# Mutating a nanobody against a ParB/Sulfiredoxin domain protein

The target is a ParB/Sulfiredoxin domain-containing protein from Chryseobacterium, or possibly one domain of it. The site spans helices and loops, mixing leucines and tyrosines with charged residues.

Target: MKKTSSIFKKNPEKHDYPAAKDYLELIYDEQKTAGIIKKLTEATTIYKKCKDVFRASELPLLPRENKYVQEDLQKIKKEIKISPILLVRGNNKLIIADGYHRMCASYHLNEDLELPCRLV

Starting nanobody: QVQLQESGGGLVQAGGSLRLSCTYSGQTYDDFIVGWFRQAPGKERETVATIFLDINFIQYADAVKGRFTISRDNAKDTVYLEMNSLKPEDTAVYYCASLYFVSSDSHKLNWGQGTQVTVSS

Predicted complex (target, then binder):
């Protein structure tokens, strides 16, 4: 069974933050989104079980056949590490600002897998 | 790039109904999310309803559950927001937006221009 450190990078990459910005702008205005992104860049990486993040977000598990879930599963198979998950506390649920497909891929491997996350 | 065009806004009395339309074109991506968002003067923009088109997964804001319905017509590349039992508190500019993935690590976000919905007492 693959371990978190063999699957995930320790820290997010520069390009992960523009992706998170685009998603968060569905929810918040530009000024608030910029503040959240700044906090995510400054946060420490913590670890959360894959199944707990799914439950808190209330998002569906995408099937293995999903194109982008497959892309992440192939990266894991080829030992190409993937980025941590970027999370934001919403009013009633956890917002997955970046990494939804990576979460789905991880879940298909092991629902108890510890995901490296930044949570603000 | 996806282009969005909203229509269907207007003035309506409390208790009335409106149907908003969002027509999208130029779609070339999987995992397409379309949503309706609204912003009243002096308030933050809020999510109204979203649909993941690939899996038909729908979410509603608590304030509109049971009154609003998001749906789609694939033949017309259109997502609808059917608004019933409208209240003055629903008065806002309503925006359609789409989020689509270009890779597992990358998305694009497009907004429509907005359509005014005004609900009078």

Every binding verdict here comes from assessing a predicted structure, so structures and outcomes alike are computed rather than measured. Numbering runs sequentially along each chain and follows no antibody scheme.

The starting binder engages the target through its framework and all three binding loops, CDR1 to CDR3. Each trial is compared with the working design, the best so far.

## Trial 1: H107N

Q: If you try H107N in the binder, what outcome would you anticipate?

A: A predicted improvement, and it is kept. In CDR3, His107 rests against target Ala19 and hydrogen-bonds to its backbone. The smaller asparagine keeps the contact without the bond in this model, while binder Asp30 meets target Lys67. These changes do not clearly explain the gain.

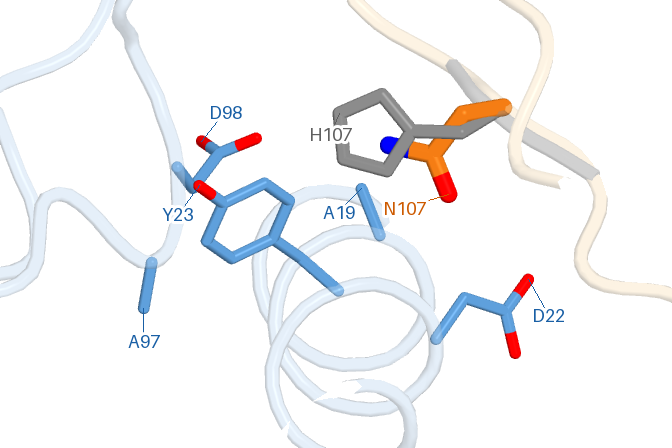
H107N near target Ala19, Asp22 and Tyr23, with the old side chain gray, the new one orange and target residues blue. These views use one predicted model apiece and draw its polar contacts as dashes; the description keeps to bonds found in a majority of the models.

## Trial 2: N107Y

Q: What verdict would you give N107Y?

A: Unfavourable; predicted binding goes down, so Asn107 stays. Tyrosine reaches target Tyr23 as well as Ala19, but binder Leu99 loses target Asp22, and binder Asp30 loses target Lys67. The bulky ring may disturb the surrounding fit.

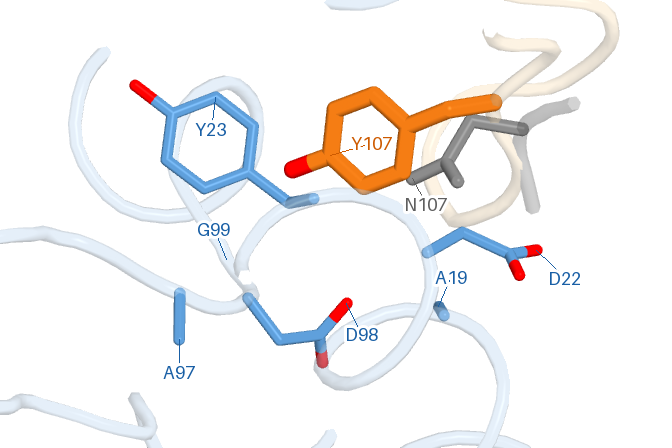
N107Y with target Ala19, Asp22 and Tyr23.

## Trial 3: F52W

Q: Does the F52W variant bind more tightly or more loosely than the working design?

A: More tightly, by prediction, and it carries forward. Phe52 in CDR2 lies against target Leu59 and Tyr100, whereas tryptophan here contacts only the tyrosine. Its broader ring may suit that aromatic neighbour, though the contacts alone do not establish why.

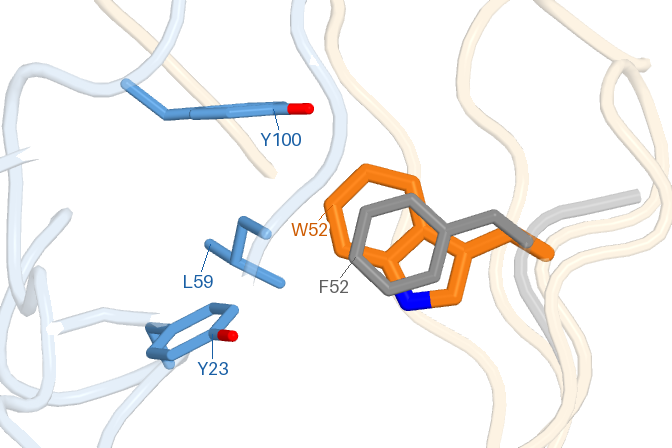
F52W with target Tyr23, Leu59 and Tyr100.

## Trial 4: D30L, D31R, F101Q and S103L

Q: Would D30L, D31R, F101Q and S103L together hurt binding?

A: Yes, they are predicted to hurt badly, and all are dropped. In CDR1, Leu30 settles against target Lys67 and Tyr68, which aspartate only grazes, but Arg31 forfeits hydrogen bonds to target Asn66 and His101. In CDR3, Gln101 gives up phenylalanine's hold on target Tyr68 and His101, and Leu103 loses serine's faint contacts. Binder Ser104 also loses its hydrogen bonds to target Glu71 and Asp72. No single mutation can be blamed.

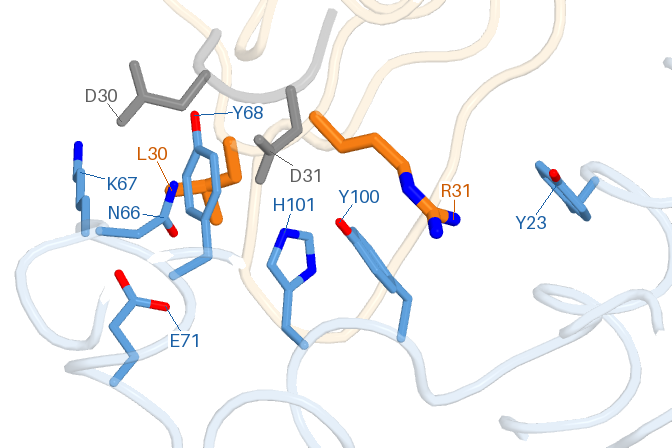
D31R and D30L with target Asn66, Lys67, Tyr68 and His101.

## Trial 5: S103P

Q: What would you anticipate from S103P?

A: A large predicted decline, so Ser103 remains. This CDR3 serine brushes target Tyr68 and Glu71. Proline presses against that tyrosine, but binder Ser104 loses its own contact there and its hydrogen bonds to target Glu71. Proline's restricted backbone probably pulls its neighbour out of position.

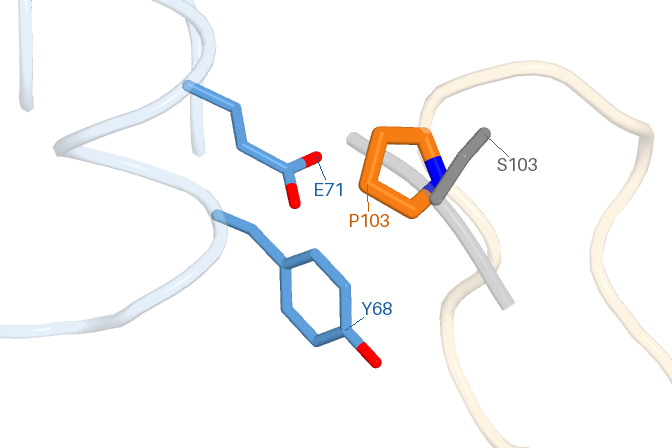
S103P with target Tyr68 and Glu71.

## Trial 6: L99Y

Q: How would you judge L99Y for binding the target?

A: Unfavourable; modelled binding falls, and Leu99 is retained. Either side chain at this CDR3 position contacts target Asp22, Tyr23 and Leu26. However, binder Asp105 loses its salt bridge to target Arg102, and binder Asn107 loses a hydrogen bond to the target Ala19 backbone, present in the current working design. Accommodating the larger ring may shift the loop.

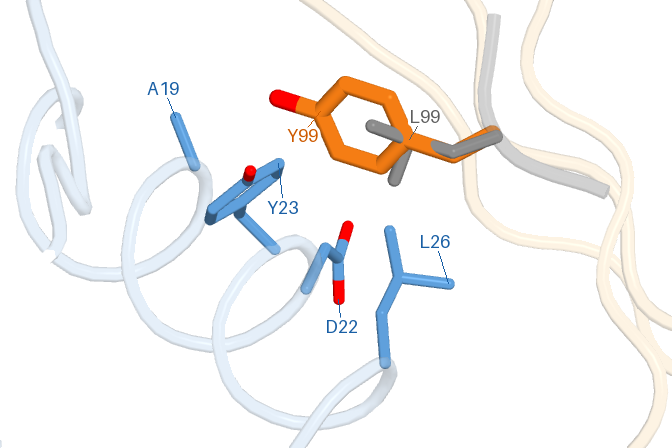
L99Y with target Asp22, Tyr23 and Leu26.

## Trial 7: F101Y and N107S

Q: With F101Y and N107S, is binding tighter or looser?

A: It is predicted to be tighter, and both CDR3 mutations are kept. Binder Tyr101 preserves phenylalanine's packing against target Tyr68 and His101 and its backbone hydrogen bond to the former. Binder Ser107 trades target Ala19 for a hydrogen bond to target Asp22, a natural partner for a hydroxyl. Binder Ser104 loses a hydrogen bond to target Glu71. Either mutation, or both, could supply the gain.

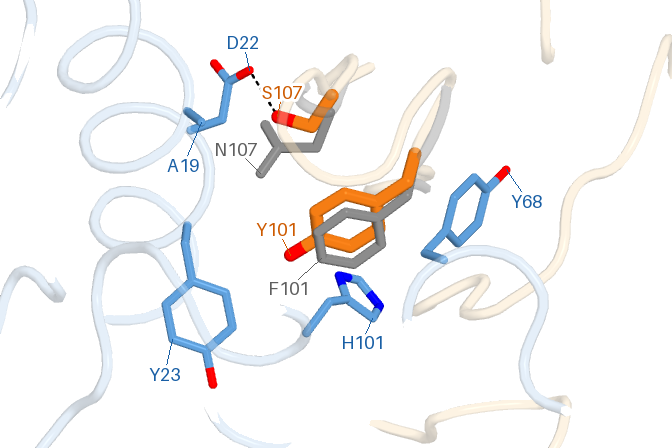
F101Y and N107S with target Ala19, Asp22, Tyr68 and His101.

## Trial 8: T28G, I58K, Y100H and V102P

Q: Would T28G, I58K, Y100H and V102P hurt how the binder sticks?

A: No, they are predicted to help, and all join the working design. Binder positions 28 in CDR1 and 58 in CDR2 make no lasting target contact before or after. In CDR3, His100 skims target Tyr68, which the old tyrosine does not reach. Pro102 nestles against target Tyr68 and His101, where valine only grazes the former.

The surrounding interface rearranges. Binder Asp31 hydrogen-bonds to target Tyr68 instead of Asn66 and His101. Binder Ile33 and Tyr101 reach target Tyr23, and Tyr101 loses its backbone bond to target Tyr68. Proline may set a useful loop shape, but this trial does not isolate it.

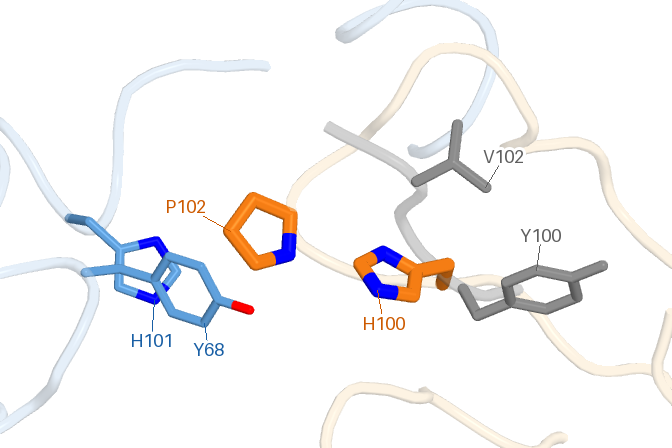
V102P and Y100H with target Tyr68 and His101, the old binder overlaid on the new pose.

## Trial 9: P102Y

Q: If you try P102Y, what do you expect?

A: A steep decline in computed binding, so it is discarded. Like proline, tyrosine contacts target Tyr68 and His101. Binder Ser103, however, loses the packing against target Ala19 and hydrogen bond to target Asp22 that it now makes in the working design. A new backbone bond from binder Ser107 to that aspartate apparently fails to compensate.

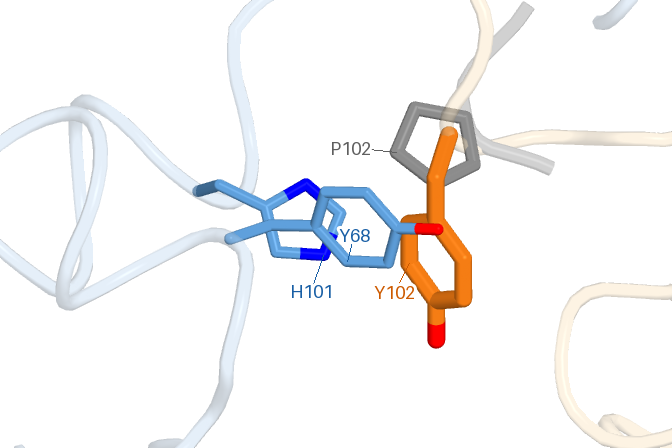
P102Y with target Tyr68 and His101.

## Trial 10: P102H

Q: What is your verdict on P102H?

A: Strongly unfavourable in the prediction; Pro102 stays. Histidine keeps both of proline's partners and adds a hydrogen bond to target His101, yet binder Ser103 again loses target Ala19 and Asp22. The shared loss suggests that proline positions its neighbour, or that larger rings fit poorly here.

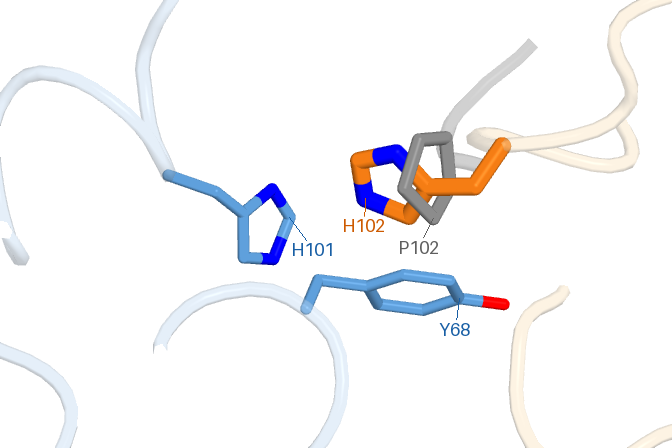
P102H with target Tyr68 and His101.

## Trial 11: D31R and Y101N

Q: Does the variant with D31R and Y101N bind more tightly or more loosely?

A: Far more loosely, as modelled, and neither is kept. Arg31 loses aspartate's hydrogen bond and packing with target Tyr68. Binder Tyr101 spans target Tyr23, Tyr100 and His101, whereas the short asparagine merely brushes target Tyr68. Binder Ser103 also loses its contacts. New interactions, including a salt bridge from binder Asp30 to target Lys67, seem insufficient, and the two mutations' effects cannot be separated.

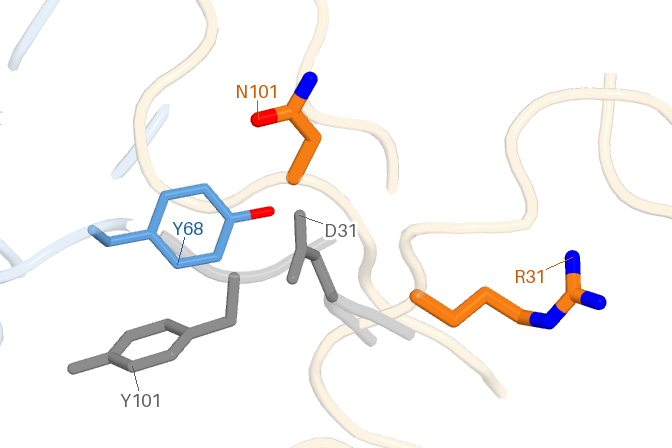
Y101N and D31R with target Tyr68, the old binder overlaid on the new pose.

## Trial 12: I33Q

Q: Would I33Q weaken the binder's hold?

A: Yes, it is predicted to hurt greatly, so Ile33 remains. This CDR1 isoleucine sits against target Tyr23 and Leu26. With glutamine, the binder cannot be placed reliably, leaving its contacts unknown. A polar amide plausibly suits this hydrophobic patch poorly.

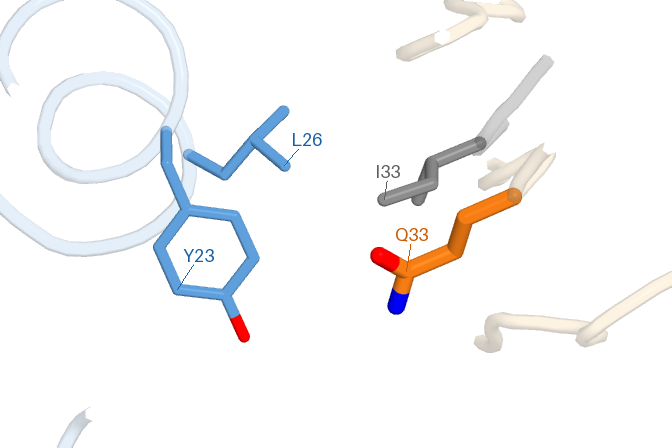
I33Q with target Tyr23 and Leu26.

## Trial 13: S107N

Q: What outcome would you anticipate for S107N?

A: Essentially no predicted change, and Ser107 stays. Serine by now only grazes target Asp22, and asparagine does the same. Either small polar residue appears adequate in this setting.

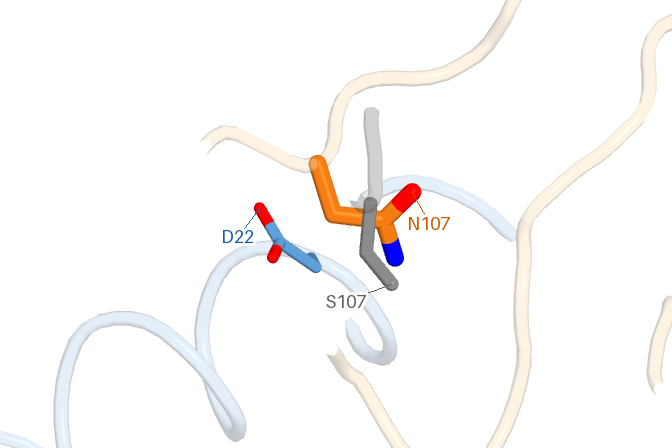
S107N with target Asp22.

## Trial 14: I55L

Q: What verdict would you give I55L?

A: Unfavourable; predicted binding drops sharply, and Ile55 is retained. In CDR2, isoleucine contacts target Leu62, while leucine touches target Pro60 too. The different branching may matter, but the contacts do not explain so large a loss.

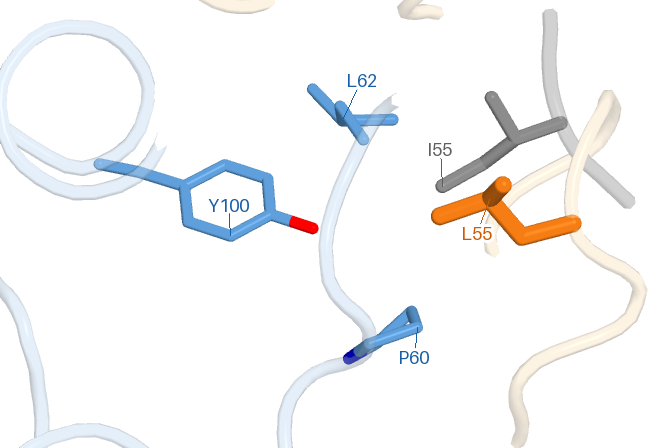
I55L with target Pro60, Leu62 and Tyr100.

## Trial 15: Q59W

Q: Does Q59W make binding tighter or looser?

A: Much looser, by prediction, so Gln59 stays. This CDR2 glutamine lightly brushes target Lys93, while tryptophan lies against target Ile27. Binder Thr47 gains packing with target Leu26, but binder Ile55 moves from target Leu62 to Pro60, which binder Phe57 loses. The large ring may displace CDR2.

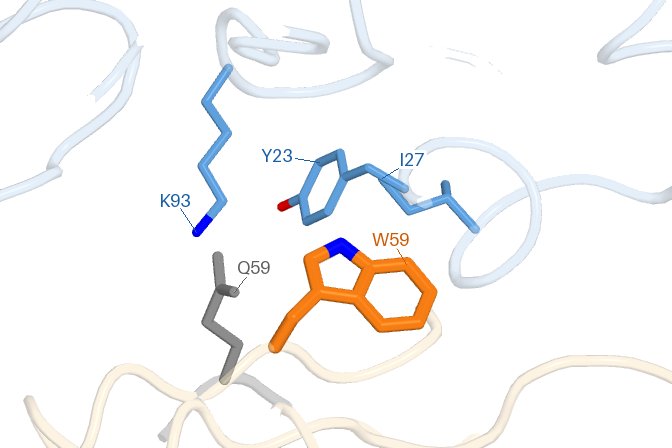
Q59W with target Tyr23, Ile27 and Lys93.

## The resulting design

The best design comes from trial 8. It carries T28G, F52W, I58K, Y100H, F101Y, V102P and H107S, has a confidently modelled interface, and is predicted to bind far better than the start.

Final nanobody: QVQLQESGGGLVQAGGSLRLSCTYSGQGYDDFIVGWFRQAPGKERETVATIWLDINFKQYADAVKGRFTISRDNAKDTVYLEMNSLKPEDTAVYYCASLHYPSSDSSKLNWGQGTQVTVSS

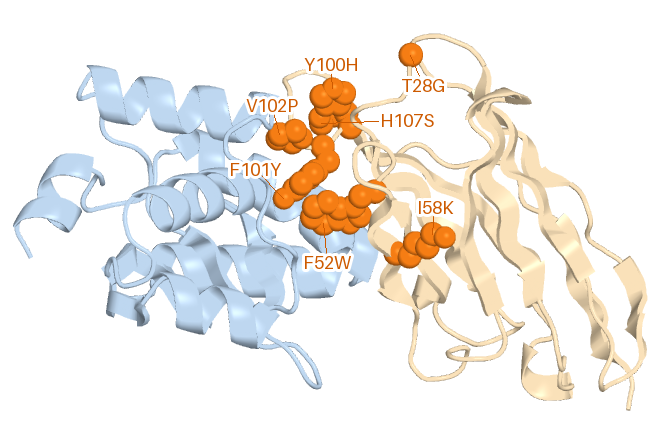
The final complex, with the target pale blue, the binder pale orange and side chains that differ from the start as orange spheres.

## What this target wants

The predictions favour hydrophobic cover for target Tyr23 and Leu26, a patch served by binder Ile33, Phe37 and Leu99. In CDR2, they favour tryptophan at 52 against target Tyr23, Leu59 and Tyr100, and isoleucine at 55 against target Leu62, with binder Phe57 covering target Leu59 and Pro60.

In CDR3, the preferred arrangement has an aromatic ring at 101, proline at 102 against target Tyr68 and His101, and serine at 103 hydrogen-bonding to target Asp22. Binder position 107 accepts serine or asparagine. Binder Asp31 adds a hydrogen bond to target Tyr68, although its value and that of the ring at 101 are inferred from trials that remove both.

The predictions argue against glutamine at binder position 33, leucine at 55, proline at 103, and bulky aromatic rings at 59, 99, 102 or 107. An added contact often accompanies weaker predicted binding when neighbouring residues lose theirs.